Designing a minibinder against a DUF2948 domain-containing protein

The target was a DUF2948 domain-containing protein from Alphaproteobacteria, or possibly one domain of that protein. The site lay across several of its strands and the adjoining loops, and the binder was a helical protein of 94 residues. All structures and effects on binding described here came from computational prediction, not from laboratory measurement.

Target sequence: MHDRAGQLRLLARDEADVAVVSALLQDAIIPGADMEFNRKTNQFIIVANRFCWEIPPLDGVKSSDGKPVHERRLCGICIGHVAAVKHHNWPDMRQDALFNLLALRHIDMAEQAGEGVGLQFEFSGGSSLRLLTDEIDITLADLDAGHPTSLQPAHDV

Starting binder: SDRELEELLASIEEFAASLDDRYERGLFQIIIAFVRRMMRSGRLTPEGREQLRRVVREFMAAVARDDAPEDDPERRERRAELFALLRELDRLLR

Computed backbone of the complex, before any changes:
């Protein structure tokens, strides 16, 4: 069931917005096949399984272990103005490779290097992906009504 | 068919690239990528189709509710074409 009050729809245009997007996407699960650089449009597009941190646990529903049940939703992310994509510690790409997103960071590229903005995705296991852009342009949209999950990502902080 | 769907997605992609509004461009590119993802992975099941159709209908409703300022015939024409493309996408996802 789509509930517009629970559907995430936002546009990020500056560094503070990137921090908000990073918090919303923490522990998103992204199949490698669902990340794509479109050179025709200069866009990088991701379809992620997002943990819905902003939504309280489902009312009256408990897992078999008695834990609260939360939601994950499919979420599309479109980053515009992408000139280049750089990979670090990247495994061989296969359709079933899964990446767990820890953080999205704004990287202020040095003027001496002649580079604009870096948007860096940091994944568990040490992999990272850096997008070289000339401005921050991120669109984020939930794509479904969600699926129950009993596991909340553990960040003992 | 998958061929018809891909041809339509290519048309929507080309049209979306011409939109002035970054948010609208981003949303359409996300929808296009999502449909292509499900086609490539074999996950365009009846459930997946219905989920996509709900998203498409939300966009159709948003386009229909976005009253053009007083008199902008170019914007009105772009919105009419956008609506027609979304309607066709909804039909092919049936």
């Amino acid at each position: 069931m789509h509930d517009r009050a629970g559907q995430l729809r936002l546009l990020a245009r500056d560094e503070a917005d990137v921090a908000v997007v990073s918090a919303l996407l923490q522990d998103a699960i992204i199949p490698g096949a669902d990340m794509e650089f479109n050179r025709k449009t200069n866009q990088f597009i991701i379809v992620a399984n997002r943990f819905c941190w902003e939504i309280p646990p489902l009312d009256g529903v408990k897992s078999s272990d008695g834990k609260p049940v939360h939601e994950r939703r499919l979420c599309g992310i479109c980053i515009g103005h992408v000139a280049a994509v750089k990979h670090h510690n990247w495994p061989d790409m296969r359709q079933d490779a899964l990446f767990n997103l820890l953080a999205l960071r704004h990287i202020d590229m040095a003027e001496q290097a002649g580079e604009g903005v870096g948007l860096q995705f940091e994944f568990s296991g040490g992999s990272s992906l850096r997008l070289l852009t000339d401005e921050i342009d991120i669109t984020l949209a939930d794509l479904d009504a969600g699926h129950p999950t009993s596991l909340q990502p553990a960040h003992d902080v | 068919s998958d061929r018809e769907l891909e041809e339509l997605l290519a048309s929507i992609e080309e049209f979306a690239a011409s939109l002035d509004d970054r948010y609208e461009r981003g949303l359409f590119q996300i929808i296009i990528a999502f449909v292509r993802r499900m086609m490539r992975s074999g996950r365009l099941t009846p459930e997946g189709r219905e989920q996509l159709r709900r998203v498409v209908r939300e966009f159709m409703a948003a386009v229909a509710r976005d009253d053009a300022p007083e008199d902008d015939p170019e914007r009105r024409e772009r919105r009419a074409e956008l609506f027609a493309l979304l309607r066709e996408l909804d039909r092919l996802l049936r």

Replacements were made in the binder, each round starting from the running best and being compared with it. In every contact below, the binder residue's partners belong to the target.

Round 1 introduced I30V/R54P. Ile30, in the second helix, lay against Gly76, Ile77, Cys78, Thr139 and Leu143, while Arg54, in the third, had no steady partner. The calculation disfavored the pair and found no reliable binding arrangement. Proline may have disrupted the helix, or the shorter valine may have weakened the packing.

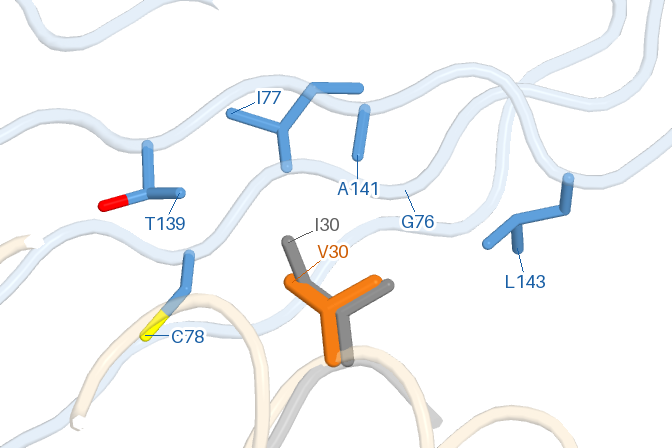
I30V near Gly76, Cys78 and Leu143, with the old side chain gray, the new one orange and target residues blue. Only one of the repeated predictions is pictured each time, with dashes for its possible hydrogen bonds; some don't hold up in repeat predictions, and the text doesn't count them.

Round 2 tried R22F/Q29M in the second helix. Arg22 formed a salt bridge with Glu135 but pressed against the similarly charged Arg13, and Gln29 rested on Gln43. This design was favored and became the running best. Phe22 packed against Leu11, Arg13, Glu135 and Asp137, and Met29 added Cys78 to its reach. Relief of charge repulsion and extra nonpolar packing may both have helped, although the binder's Arg40 and Arg43 lost salt bridges.

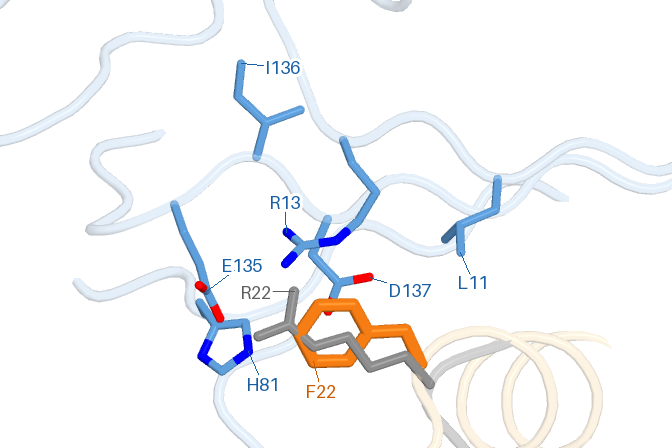
R22F beside Leu11, Arg13, Glu135 and Asp137.

Round 3 made G26D/F34Y in the same helix. Gly26 only grazed Cys78 and Thr139, and Phe34 lay on Leu74 and Leu143. The calculation favored the result, so both replacements were kept. The binder shifted, with Asp26 hydrogen bonding to Gln43 and Thr139, and Tyr34 settling on Val47 and Leu74. Supplying partners for those polar side chains plausibly outweighed placing Asp26 near the negative Asp137.

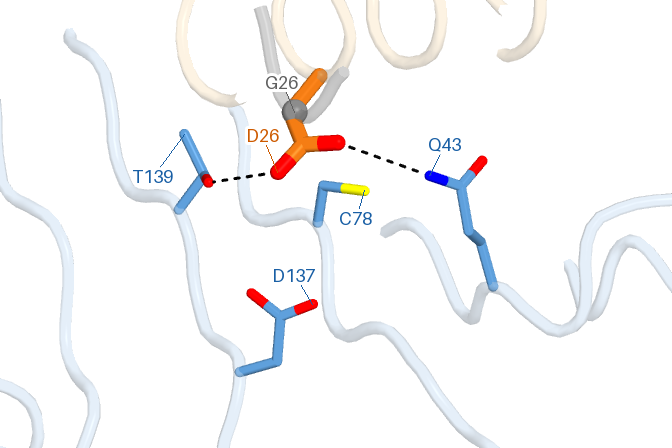
G26D among Gln43, Cys78, Asp137 and Thr139.

In round 4 the replacements were F22E/R37I. Phe22 by now scarcely reached Arg13, while Arg37 made a salt bridge with Glu36 and a hydrogen bond to the backbone of the target's Ala33. Favored by the calculation, this became the running best. Glu22 paired with Arg13, Ile37 packed on Asp34, and the binder's Arg40 gained a hydrogen bond to the Met35 backbone. Complementary charge or the altered packing could account for the gain.

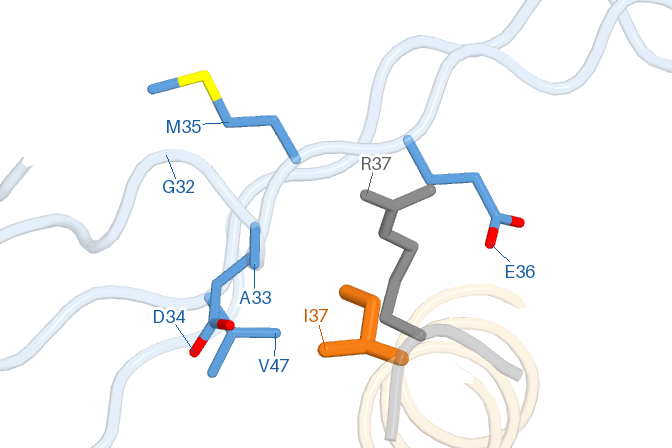
R37I next to the target's Ala33, Asp34, Met35 and Glu36.

Round 5 tested L27I/R43Y. Leu27, in the second helix, brushed Ala141 and Leu143, and the binder's loop residue Arg43 again had a salt bridge to Asp34. The pair was strongly disfavored and was dropped. Ile27 remained marginal to the interface, and Tyr43 found no lasting partner. Loss of the salt bridge was a likely cause, though isoleucine might also have suited the helix less well.

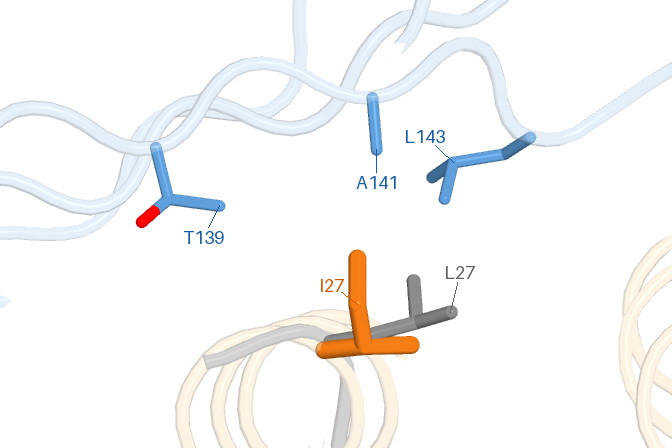
L27I near Thr139, Ala141 and Leu143.

Round 6 combined A33V/R43N. The binder's Ala33 sat on Ile45 in the second helix, and Arg43 paired with Asp34. The calculation disfavored this variant. Val33 touched Glu36 as well as Ile45, but Asn43 made no steady contact, and the hydrogen bonds from Glu13 to Asn38 and from Arg40 to Met35 disappeared. Suspicion again fell on removing the positive charge opposite Asp34.

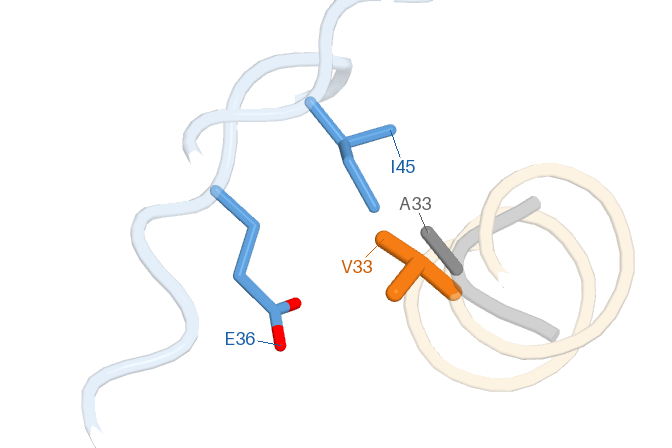
A33V against Glu36 and Ile45.

For round 7 the replacements were I30S/E58L. Ile30 covered Gly76, Cys78 and Leu143, whereas Glu58, in the third helix, hardly met Gln7. The design was heavily disfavored. Leu58 reached Asp144, but Ser30 only skimmed the surface that isoleucine had occupied. Glycine leaves room on a strand for a partner's side chain, and a small polar serine probably left that space unfilled.

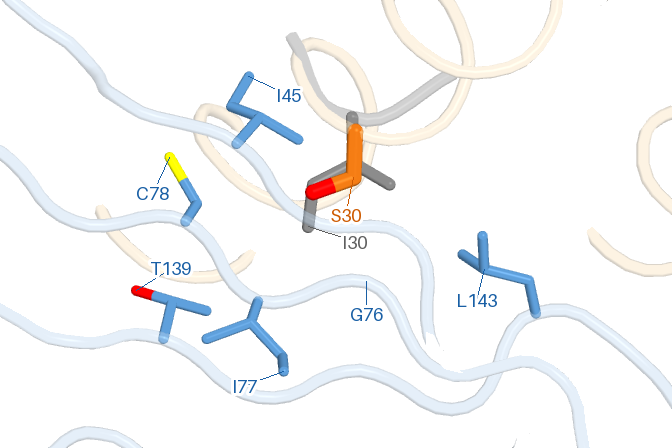
I30S over Ile45, Gly76, Cys78 and Leu143.

Round 8 applied E22N/I30M, replacing the partner of Arg13 and the isoleucine over Gly76, Cys78 and Leu143. The calculation had no real preference, and the running best stood. Asn22 barely reached Arg13, while Met30 spread across Gly76, Ile77, Cys78, Thr139 and Ala141. A large nonpolar side chain apparently could stand in for isoleucine.

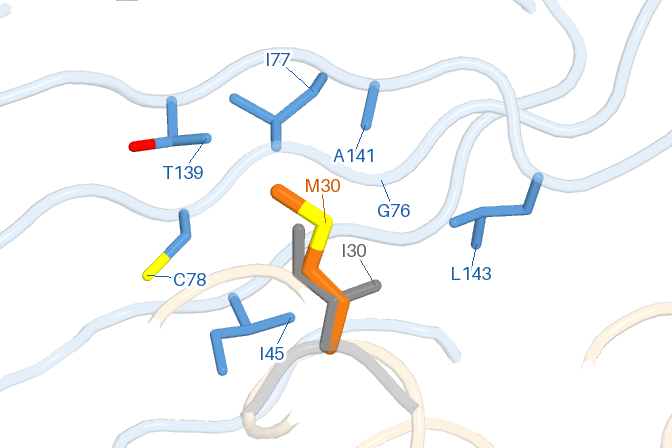
I30M across Gly76, Ile77, Cys78, Thr139 and Ala141.

Round 9 brought E22A/V55A. Glu22 paired with Arg13, and Val55, in the third helix, touched Leu143. The variant was neither favored nor disfavored, and was not kept. Ala55 still met Leu143, while Ala22 made little contact. Together with round 8, this suggested that the salt bridge at position 22 was dispensable.

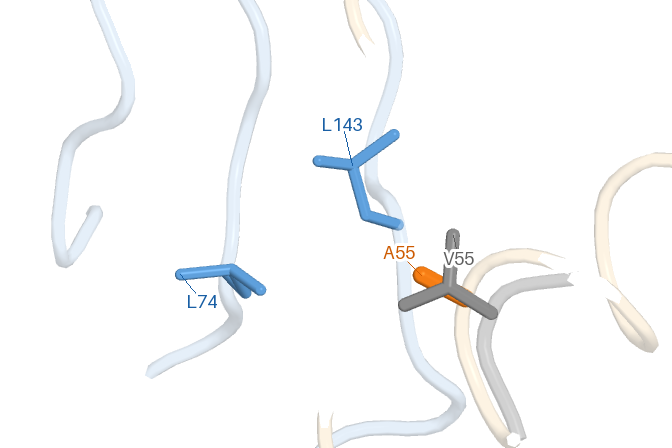
V55A near Leu74 and Leu143.

Round 10 examined A33V/R36N. The binder's Ala33 rested on Ile45, and Arg36, one turn along, lightly touched Glu36 and Asn38. The calculation rated this about level with the running best, which was retained. Asn36 had no steady partner, and Val33 packed as in round 6, with the same hydrogen bonds lost elsewhere. Since valine was tolerated here, R43N was the likelier cause of that earlier setback.

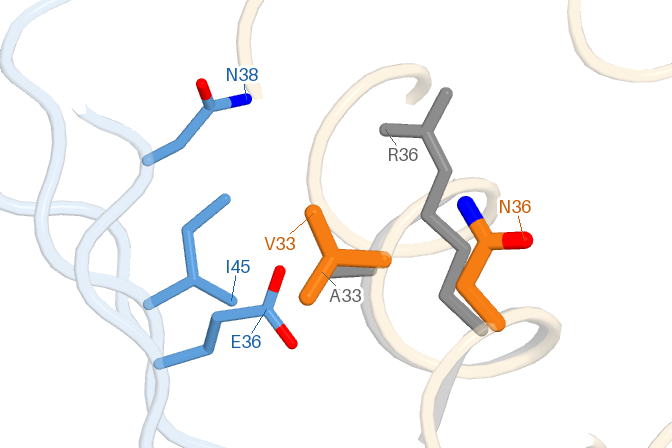
A33V/R36N beside Glu36, Asn38 and Ile45.

In round 11 the pair was E13R/I37M. Glu13, in the first helix, hydrogen bonded to Asn38, and Ile37 lay on Asp34. Neither design was preferred, so the running best stayed. The binder's new Arg13 had no stable contact, while Met37 extended to Met35 and Ile45, and Arg40 lost its backbone hydrogen bond. Wider packing may have offset the lost bonds, or none of these contacts mattered much.

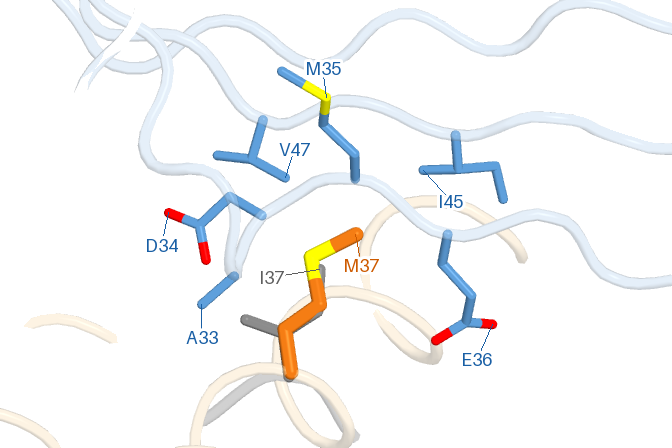
I37M near Asp34, Met35 and Ile45.

Round 12 introduced A17M/V55I. Ala17, in the first helix, had no regular contact, and Val55 touched Leu143. The calculation favored the pair, making it the running best. Met17 reached Thr41, Ile55 stayed on Leu143, and Glu13 gained packing on Thr41 and a salt bridge to Lys40. Closer engagement of the first helix with this target loop offered one explanation, and a fuller fit at Leu143 another.

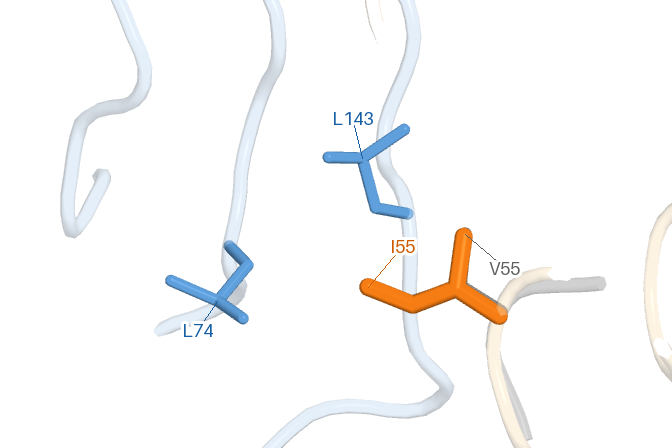
V55I beside Leu74 and Leu143.

Round 13 tried D26P/I37V. Asp26 hydrogen bonded to Gln43 and Thr139, and Ile37 now spanned Asp34, Met35 and Glu36. This combination was disfavored and discarded. Pro26 lay on Cys78 and Thr139 without the hydrogen bonds, and Val37 reached only Asp34. Either loss could have mattered, as could strain from proline within the helix.

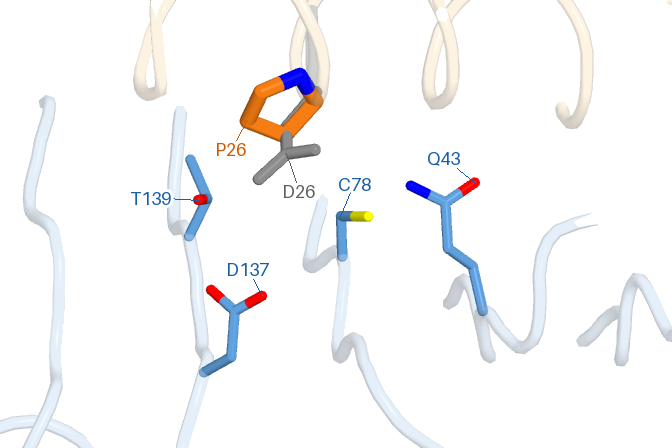
D26P among Gln43, Cys78, Asp137 and Thr139.

Round 14 made Y23W/I37M. Tyr23, in the second helix, packed against Arg9, Leu11, Thr139 and Ala141, and Ile37 against Asp34, Met35 and Glu36. The calculation saw little difference, leaving the running best in place. Trp23 kept the tyrosine's partners except Leu11, and Met37 added Ile45 and Val47. Both positions seemed to accept another bulky side chain, but broader contact brought no evident gain.

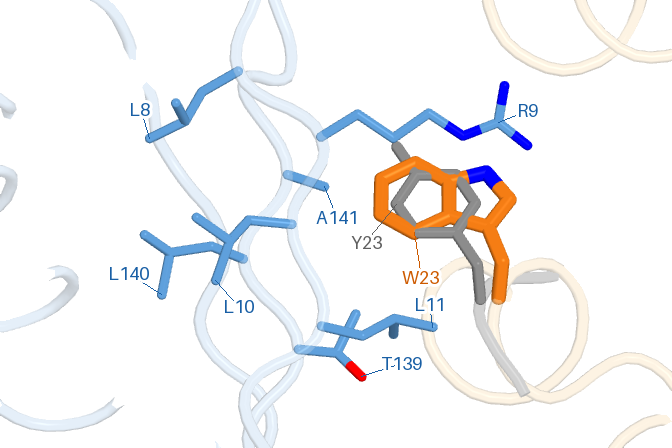
Y23W near Arg9, Leu11, Thr139 and Ala141.

Round 15 tested D26Y/Y34F. Asp26 held its hydrogen bonds to Gln43 and Thr139, and Tyr34 lay on Val47 and Leu74. The variant was disfavored by the calculation. Phe34 kept the same partners, whereas Tyr26 exchanged the aspartate's hydrogen bonds for a bond to Asp137. As in round 13, this pointed to the value of Asp26, although a role for the Tyr34 hydroxyl could not be excluded.

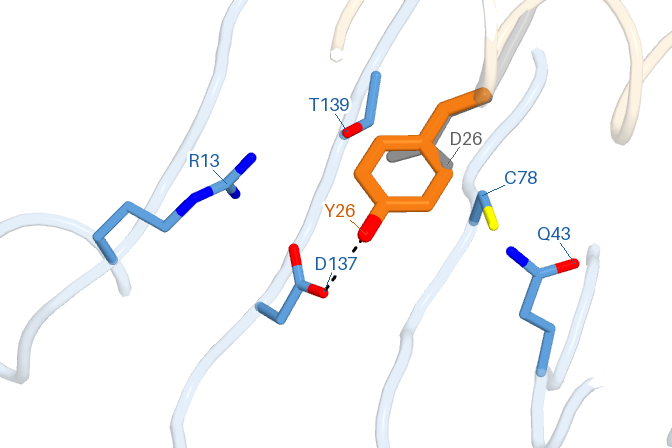
D26Y near Gln43, Cys78, Asp137 and Thr139.

Round 16 combined A33R/I55Y. The binder's Ala33 touched Glu36 and Ile45, and Ile55 touched Leu143. The calculation strongly disfavored the pair and could not place the binder with confidence. Both new side chains were much larger, so crowding was plausible, but there were no dependable contacts to show which was responsible.

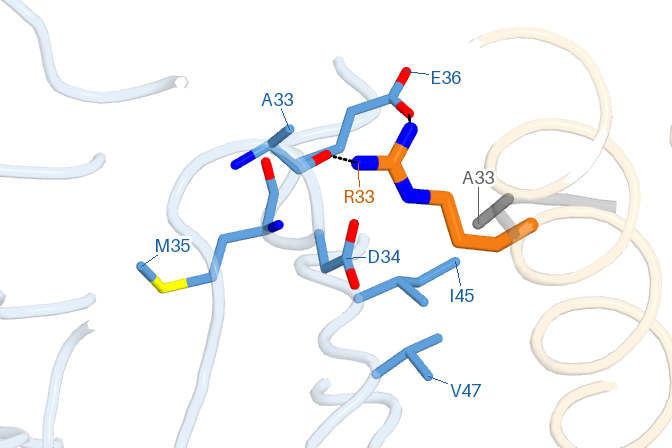
A33R beside Asp34, Glu36, Ile45 and Val47.

The best design overall came from round 12 and carried A17M/R22E/G26D/Q29M/F34Y/R37I/V55I. The calculation favored it far above the start and modelled its interface with confidence.

Final binder: SDRELEELLASIEEFAMSLDDEYERDLFMIIIAYVRIMMRSGRLTPEGREQLRRIVREFMAAVARDDAPEDDPERRERRAELFALLRELDRLLR

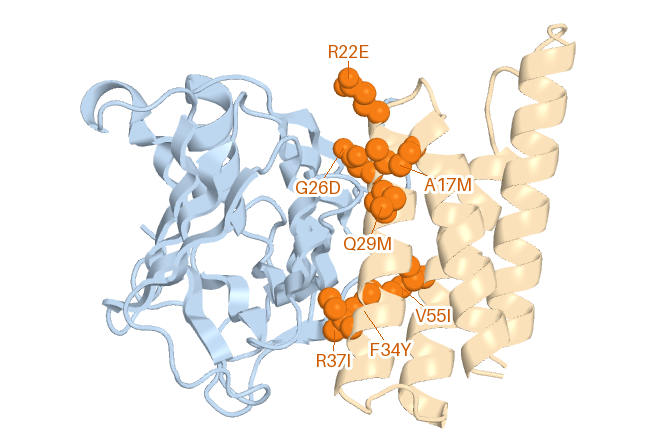
The final complex, with the target pale blue, the binder pale orange and side chains that differ from the start as orange spheres.

For this target, the predictions favor a helix laid across the strands, with isoleucine or methionine at binder position 30 over Gly76 and Cys78. Around it they favor aromatic residues at 23, against Arg9 and Ala141, and at 34, against Val47 and Leu74. Positions 29 and 37 suit sizeable nonpolar side chains, while 33 suits alanine or valine against Ile45. The best-supported polar features are Asp26, bonding to Gln43 and Thr139, and Arg43, pairing with Asp34. From the flanking helices, Met17 on Thr41 and Ile55 on Leu143 are favored together.

Position 22 appears permissive, though a positive charge beside the target's Arg13 is probably best avoided. The predictions also argue against shrinking position 30, removing Asp26 or Arg43, putting proline in a helix, and placing large residues at both 33 and 55. Because every replacement was tested with a partner, these preferences for individual positions remain inferences.